Side-chain substitutions in a minibinder against a glycoside hydrolase

The target is a glycoside hydrolase from Rhodobacterales, or possibly one domain of it.

Target sequence: MTVTLGHVLFLHGISIGHNIFYFCRPAIEQARWFIRHVPRSAGALPPVLDMEWNAHSPTCTKRPNAAHVRREAKIFMDALERHYGQRPIIYTTVDFYADNQMGRISGAEFWLRSVAGHPSKTYPGQRWTFWQYSGTGIAPGIAGKVDLNAFAGSAAEWARWLARRTR

Starting binder: MARKINLIIPANADDDELNKLLMELAKAKSKEEASKVFSKILRRLRKLDRRSSRGRRRRSRSSRRIYLLIYNKDDGKPFWRRFR

Predicted starting complex, target first:
Amino acid sequence: MTVTLGHVLFLHGISIGHNIFYFCRPAIEQARWFIRHVPRSAGALPPVLDMEWNAHSPTCTKRPNAAHVRREAKIFMDALERHYGQRPIIYTTVDFYADNQMGRISGAEFWLRSVAGHPSKTYPGQRWTFWQYSGTGIAPGIAGKVDLNAFAGSAAEWARWLARRTR
Amino acid sequence: MARKINLIIPANADDDELNKLLMELAKAKSKEEASKVFSKILRRLRKLDRRSSRGRRRRSRSSRRIYLLIYNKDDGKPFWRRFR
Repeated sequence: MTVTLGHVLFLHGISIGHNIFYFCRPAIEQARWFIRHVPRSAGALPPVLDMEWNAHSPTCTKRPNAAHVRREAKIFMDALERHYGQRPIIYTTVDFYADNQMGRISGAEFWLRSVAGHPSKTYPGQRWTFWQYSGTGIAPGIAGKVDLNAFAGSAAEWARWLARRTR
Repeated sequence: MARKINLIIPANADDDELNKLLMELAKAKSKEEASKVFSKILRRLRKLDRRSSRGRRRRSRSSRRIYLLIYNKDDGKPFWRRFR
């Protein structure tokens, strides 16, 4: 029996590349912008909320306190979950996670960037769904650099994870 | 070309050999080297899948494939790459 994967869409929202979560605007405004620009799509994977510091932003270098950061993340995630029917996955980095105690956010799946080592060392005690272990990978048949990621479970668990999130 | 692609491999966090292979892939410096490591990864994934498939009917196995998600990070649109 052949397992066929449906269409899968990671919704990056405003957070990929230059679109990291913007601390100079309220989370609810960013959620509304995301909803306006990213239609619901059958078979789409959950949205991804990119939570990392952006020291080189030309318009916003704010670093709010940890409680404010977590509150804003929850507001964004709740709004998107209400609209898309799927709670966003949190993508984050070692320093941002530590600075803001992101593990205190309940009910979230995590996509952890950890190029220096395994997440058990760099994010002790944090369960993760995805681990980004390289941002400069080479893959056969793909031009350019590739982000390399691992899903925490087995191939069978991966198939189930996808089936629960694709309609 | 501004395309950013995510490759997602089901790693089974408890399998040390697969984790070693993922680290070898991250260190690959050429497409030839990456291709050799990919072949090892696919073989390990198939072996692990066979261990977990106990009880399946043998006559229904025309082929088993590990599907990896490949998608463009910048526009969020997925595309598929089937690996054998």

All structures and effects on binding described here are computed predictions, not laboratory measurements.

The first mutant of the binder, L7->A + K29->Q + K73->R + D74->E, ranks lower than the start. In the binder's first strand, A7 keeps the backbone hydrogen bonds to target D147 and N149 but loses leucine's packing against target L148. Loop residue K73 forms a salt bridge with target D147 and touches target H12; arginine keeps neither interaction, despite its matching charge. Either loss could matter, and the binder also shifts.

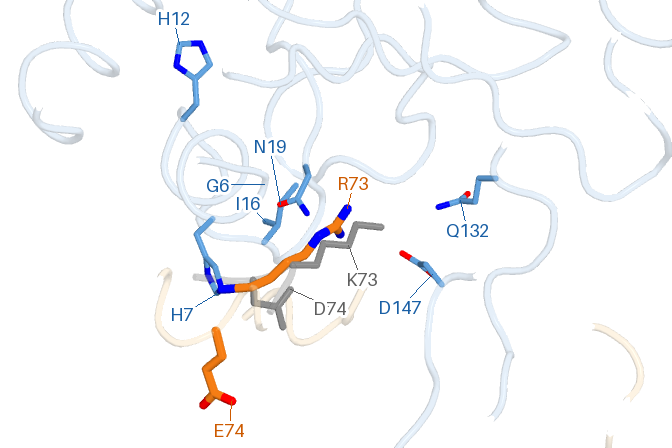
K73->R + D74->E near target H12, N19 and D147, with old side chains gray, new ones orange and target residues blue. The close-ups each come from a single predicted structure, whose polar contacts are dashed; some don't hold up in repeat predictions, and the text doesn't count them.

P10->T + A28->N + G76->F + P78->A brings a large predicted loss. In the starting binder, P10 rests against target A155 and W158, while P78, in the third strand, meets target V8 and L9. The mutant cannot be placed reliably, so the removal of those proline rings is only a possible cause.

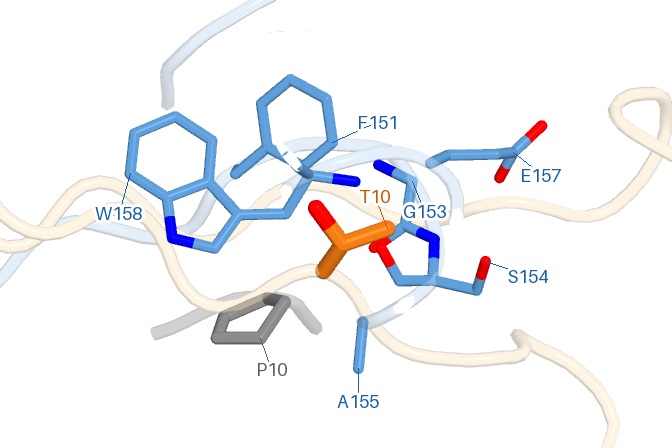
P10->T, overlaid on the earlier pose, beside target A155 and W158.

Predicted affinity is lower for P10->K + L69->E + P78->A + W80->Y. The binder shifts, and its third strand loses the contacts of P78 with target V8 and L9 and of W80 with target L5 and G6. Binder K10 and E69 both lie against target W158, putting charged residues beside an aromatic ring that may prefer nonpolar neighbors.

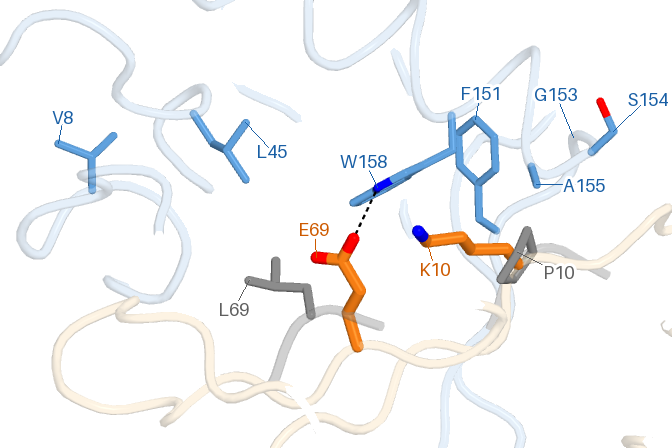
P10->K + L69->E around target L45, A155 and W158.

N6->P + A26->E + A28->H ranks far worse, leaving no dependable picture of the complex. Binder N6 normally touches target W111 and hydrogen-bonds to target N149. Proline has no polar side chain and tends to distort strands. In the binder's first helix, glutamate may also crowd the spot where A26 meets target Y133.

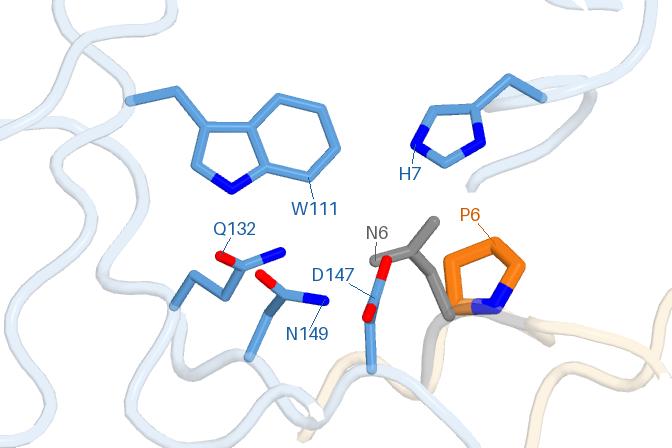
N6->P near target W111, D147 and N149.

The combination K4->I + I9->R + I66->P is expected to hurt greatly. Binder K4 and I66 are loop residues that only graze the target, whereas I9 pairs its backbone with target N149 and F151. A long, charged side chain might unsettle that strand, but the mutant's placement is too uncertain to tell.

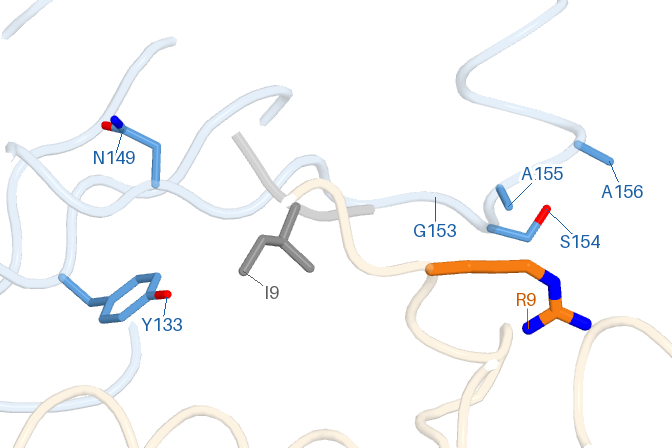
I9->R, overlaid on the earlier pose, near target Y133, N149 and G153.

N12->D + Y71->I + W80->M ranks higher and becomes the running best. In the binder's second strand, Y71 only skims the target, while the smaller, nonpolar I71 settles against target F10 and L11. Binder M80 meets target H7 instead of L5 and G6, and as the pose shifts, binder L69 packs against target W158. This packing may outweigh the losses, which include the backbone bond from binder position 12 to target G153 and the salt bridge from binder K73 to target D147.

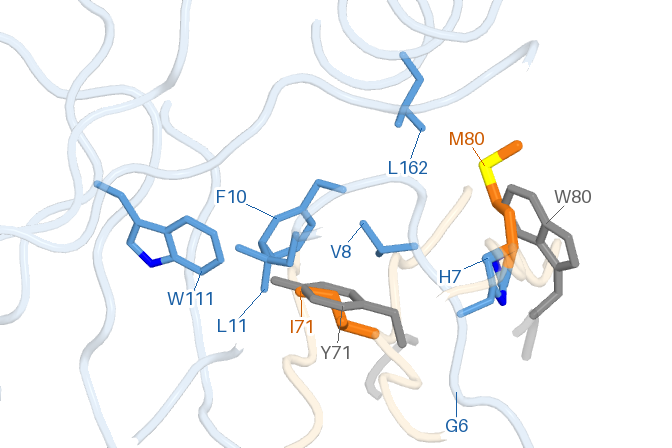
W80->M + Y71->I beside target H7, F10 and L11.

With L7->V + I71->M + F83->W, the ranking is about the same, and the running best stays. Binder V7 preserves the backbone bonds and touches target V146 as well as L148, so a smaller branched side chain seems adequate here. Binder M71 keeps target F10 but lets go of L11, and W83 finds no lasting partner.

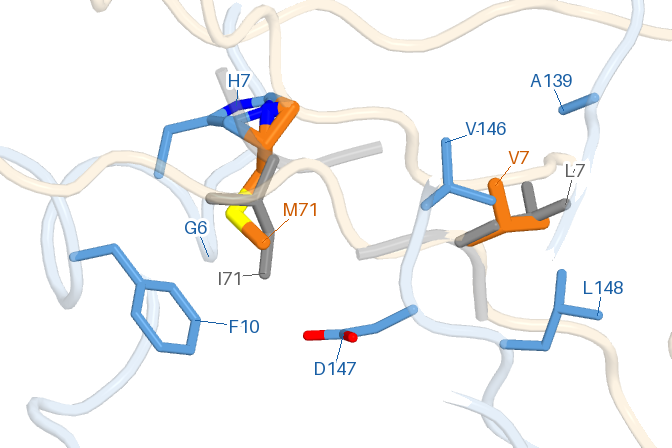
L7->V + I71->M near target F10, V146 and L148.

L25->D + L69->Y + M80->Y gives a predicted loss. In the binder's first helix, D25 trades nonpolar contact with target L148 for packing and a hydrogen bond with target Y133, perhaps a poor exchange for a charge that prefers water. Binder Y69 keeps target W158 and reaches L162 but leaves V8 and L45. In the shifted pose, binder Y80 loses methionine's contact with target H7.

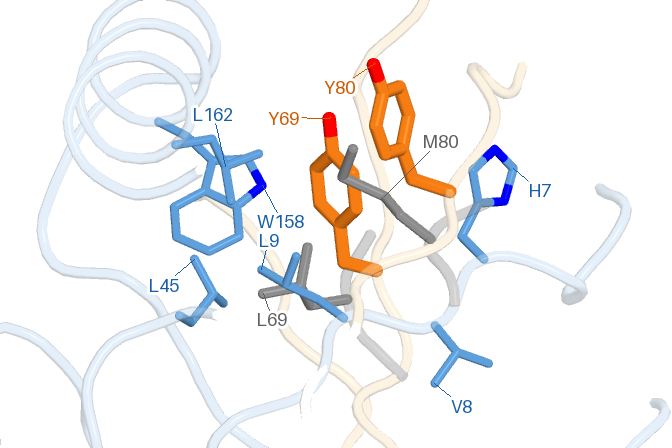
L69->Y + M80->Y among target H7, V8, L45, W158 and L162.

Predicted affinity is far lower with M23->Q + A26->V + A34->S + L68->G. In the running best, helix residues M23 and A26 cover target Y133, with M23 also on target W131, and binder A34 touches target I138. Added polarity or bulk could disturb these patches, and glycine could loosen the binder's second strand. No trustworthy pose emerges to separate these ideas.

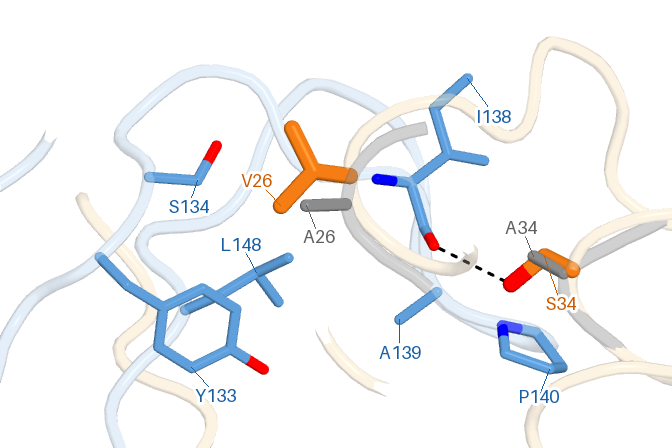
A26->V + A34->S near target Y133, I138 and P140.

L7->I + K29->S + I70->T leaves predicted affinity essentially unchanged and is not kept. Binder I7 holds the strand pairing and packs against target L5, V146 and L148, while T70 gives up isoleucine's contact with target I142. These changes may offset each other. Binder S29, like the lysine it replaces, only brushes target I138.

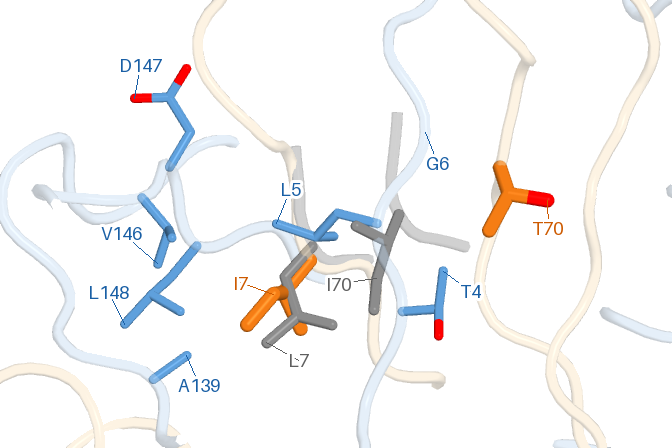
L7->I + I70->T with target L5, V146 and L148.

N6->D + L68->Y + P78->A + F79->Y produces a predicted gain, and all four substitutions enter the running best. As the binder shifts, position 78 exchanges packing against target L9 for backbone hydrogen bonds with target L5 and G6. Binder Y79 lies against target T2 and T4, where phenylalanine had no stable contact. Binder D6 retains target W111 and N149, although it sits near the like charge of target D147.

Alanine supplies the backbone NH that proline lacks, which plausibly helps the third strand pair with the target. Yet P78->A also appears in two earlier mutants that rank lower, so any benefit seems to depend on the accompanying residues.

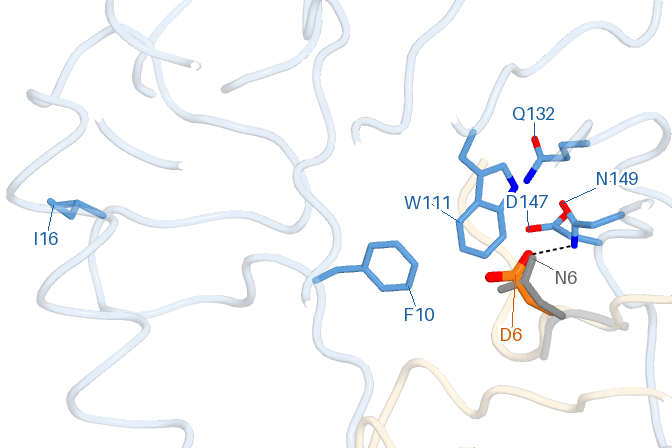
N6->D beside target W111, D147 and N149.

D6->L + L22->R + A26->W + K29->R ranks far lower, and where it would sit is unclear. Leucine at binder position 6 cannot offer a side-chain hydrogen bond to target N149. Binder L22 and A26 both rest on target Y133, where a new charge and a very bulky ring may fit poorly.

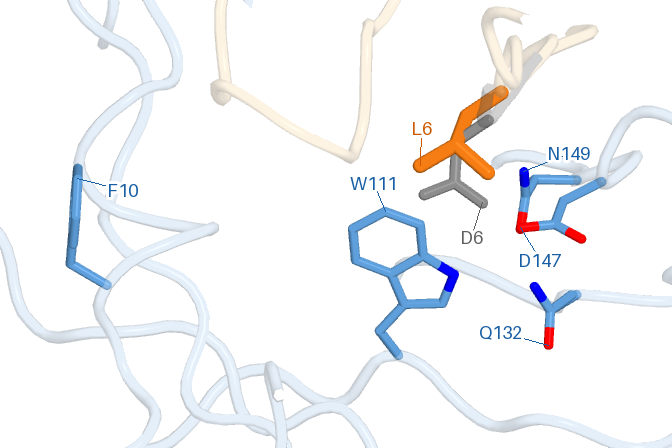
D6->L near target W111, D147 and N149.

K4->R + L22->I + A26->G ranks about level with the running best, which stays in place. Binder I22 reaches target W131 as well as Y133, and binder L25 picks up target Y133. That may compensate as binder G26 and M23 lose their packing on the same ring. Binder R4 makes only glancing contact with target D147.

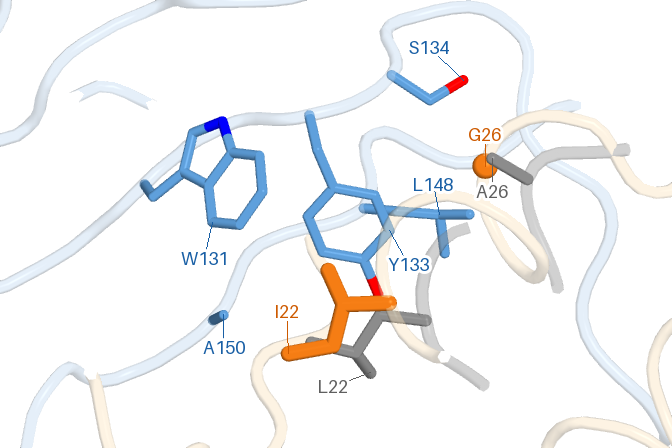
L22->I + A26->G beside target W131, Y133 and L148.

K4->R + I9->L + A26->G is expected to hurt. It differs from the previous mutant only in having leucine at binder positions 9 and 22, so either L9 is costly or I22 was compensating. Binder L9 keeps the backbone bonds to target N149 and F151, so its own contacts do not explain the result. Elsewhere, binder D12 and G76 lose their backbone bonds to target G153 and V8, respectively.

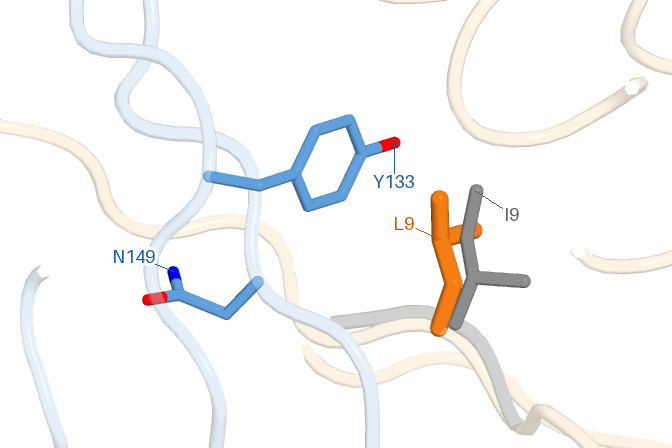
I9->L near target Y133 and N149.

For I9->L + A13->L + I66->L + M80->E, predicted affinity is lower. In the running best, M80 pairs its backbone with target V3 and nestles against target L5 and L162. Glutamate does neither, plausibly because its charge is unsuited to those leucines. Binder L13 keeps target W128 but loses its packing and backbone bond with target A152. In the shifted pose, binder L66 leaves target A155 for L162 and a hydrogen bond to W158, apparently without making up the difference.

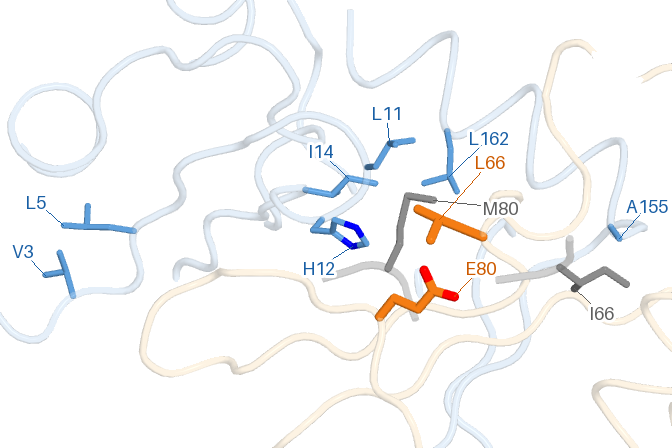
M80->E + I66->L among target V3, L5, A155 and L162.

The overall best design carries N6->D + N12->D + L68->Y + Y71->I + P78->A + F79->Y + W80->M. It ranks far better than the start, and its interface is predicted with confidence.

Final binder: MARKIDLIIPADADDDELNKLLMELAKAKSKEEASKVFSKILRRLRKLDRRSSRGRRRRSRSSRRIYYLIINKDDGKAYMRRFR

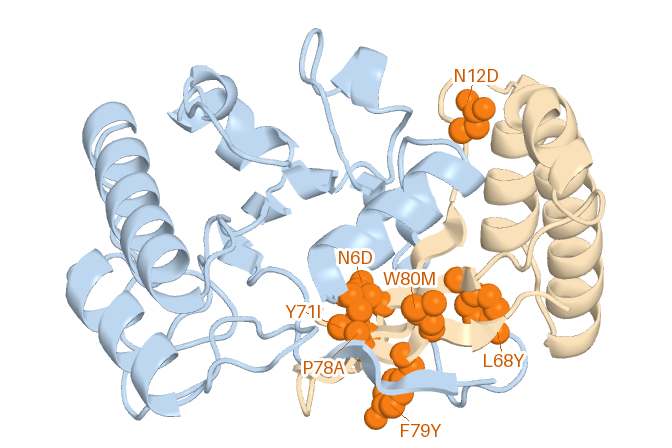
The whole final complex, with the target pale blue, the binder pale orange and side chains that differ from the start as orange spheres.

The predictions favor a binder that pairs its backbone with two stretches of this target: binder residues 5 to 13 along target D147 to G153, and binder residues 76 to 80 along target V3 to V8. Because every mutant combines substitutions, the side-chain preferences are inferences.

Along the first stretch, they favor asparagine or aspartate at binder position 6 for target N149, and leucine, valine or isoleucine at 7 for target L148. Binder I8 and P10, both against target W158, are worth keeping, as is I9 between them. Along the second, the favored set is binder A78 for backbone pairing, Y79 for target T2 and T4, and a flexible, nonpolar M80 for target L5 and L162.

Nonpolar packing supports both stretches. Binder positions 22, 23 and 25 cover target W131, Y133 and L148, with a small residue at binder position 26, while binder L69 and I71 meet target W158 and V8, respectively. The predictions argue against proline or leucine at binder position 6, larger side chains at 26, tyrosine at 80, and new charges at 9, 10, 22, 25, 69 or 80, all of which appear only in mutants that rank lower.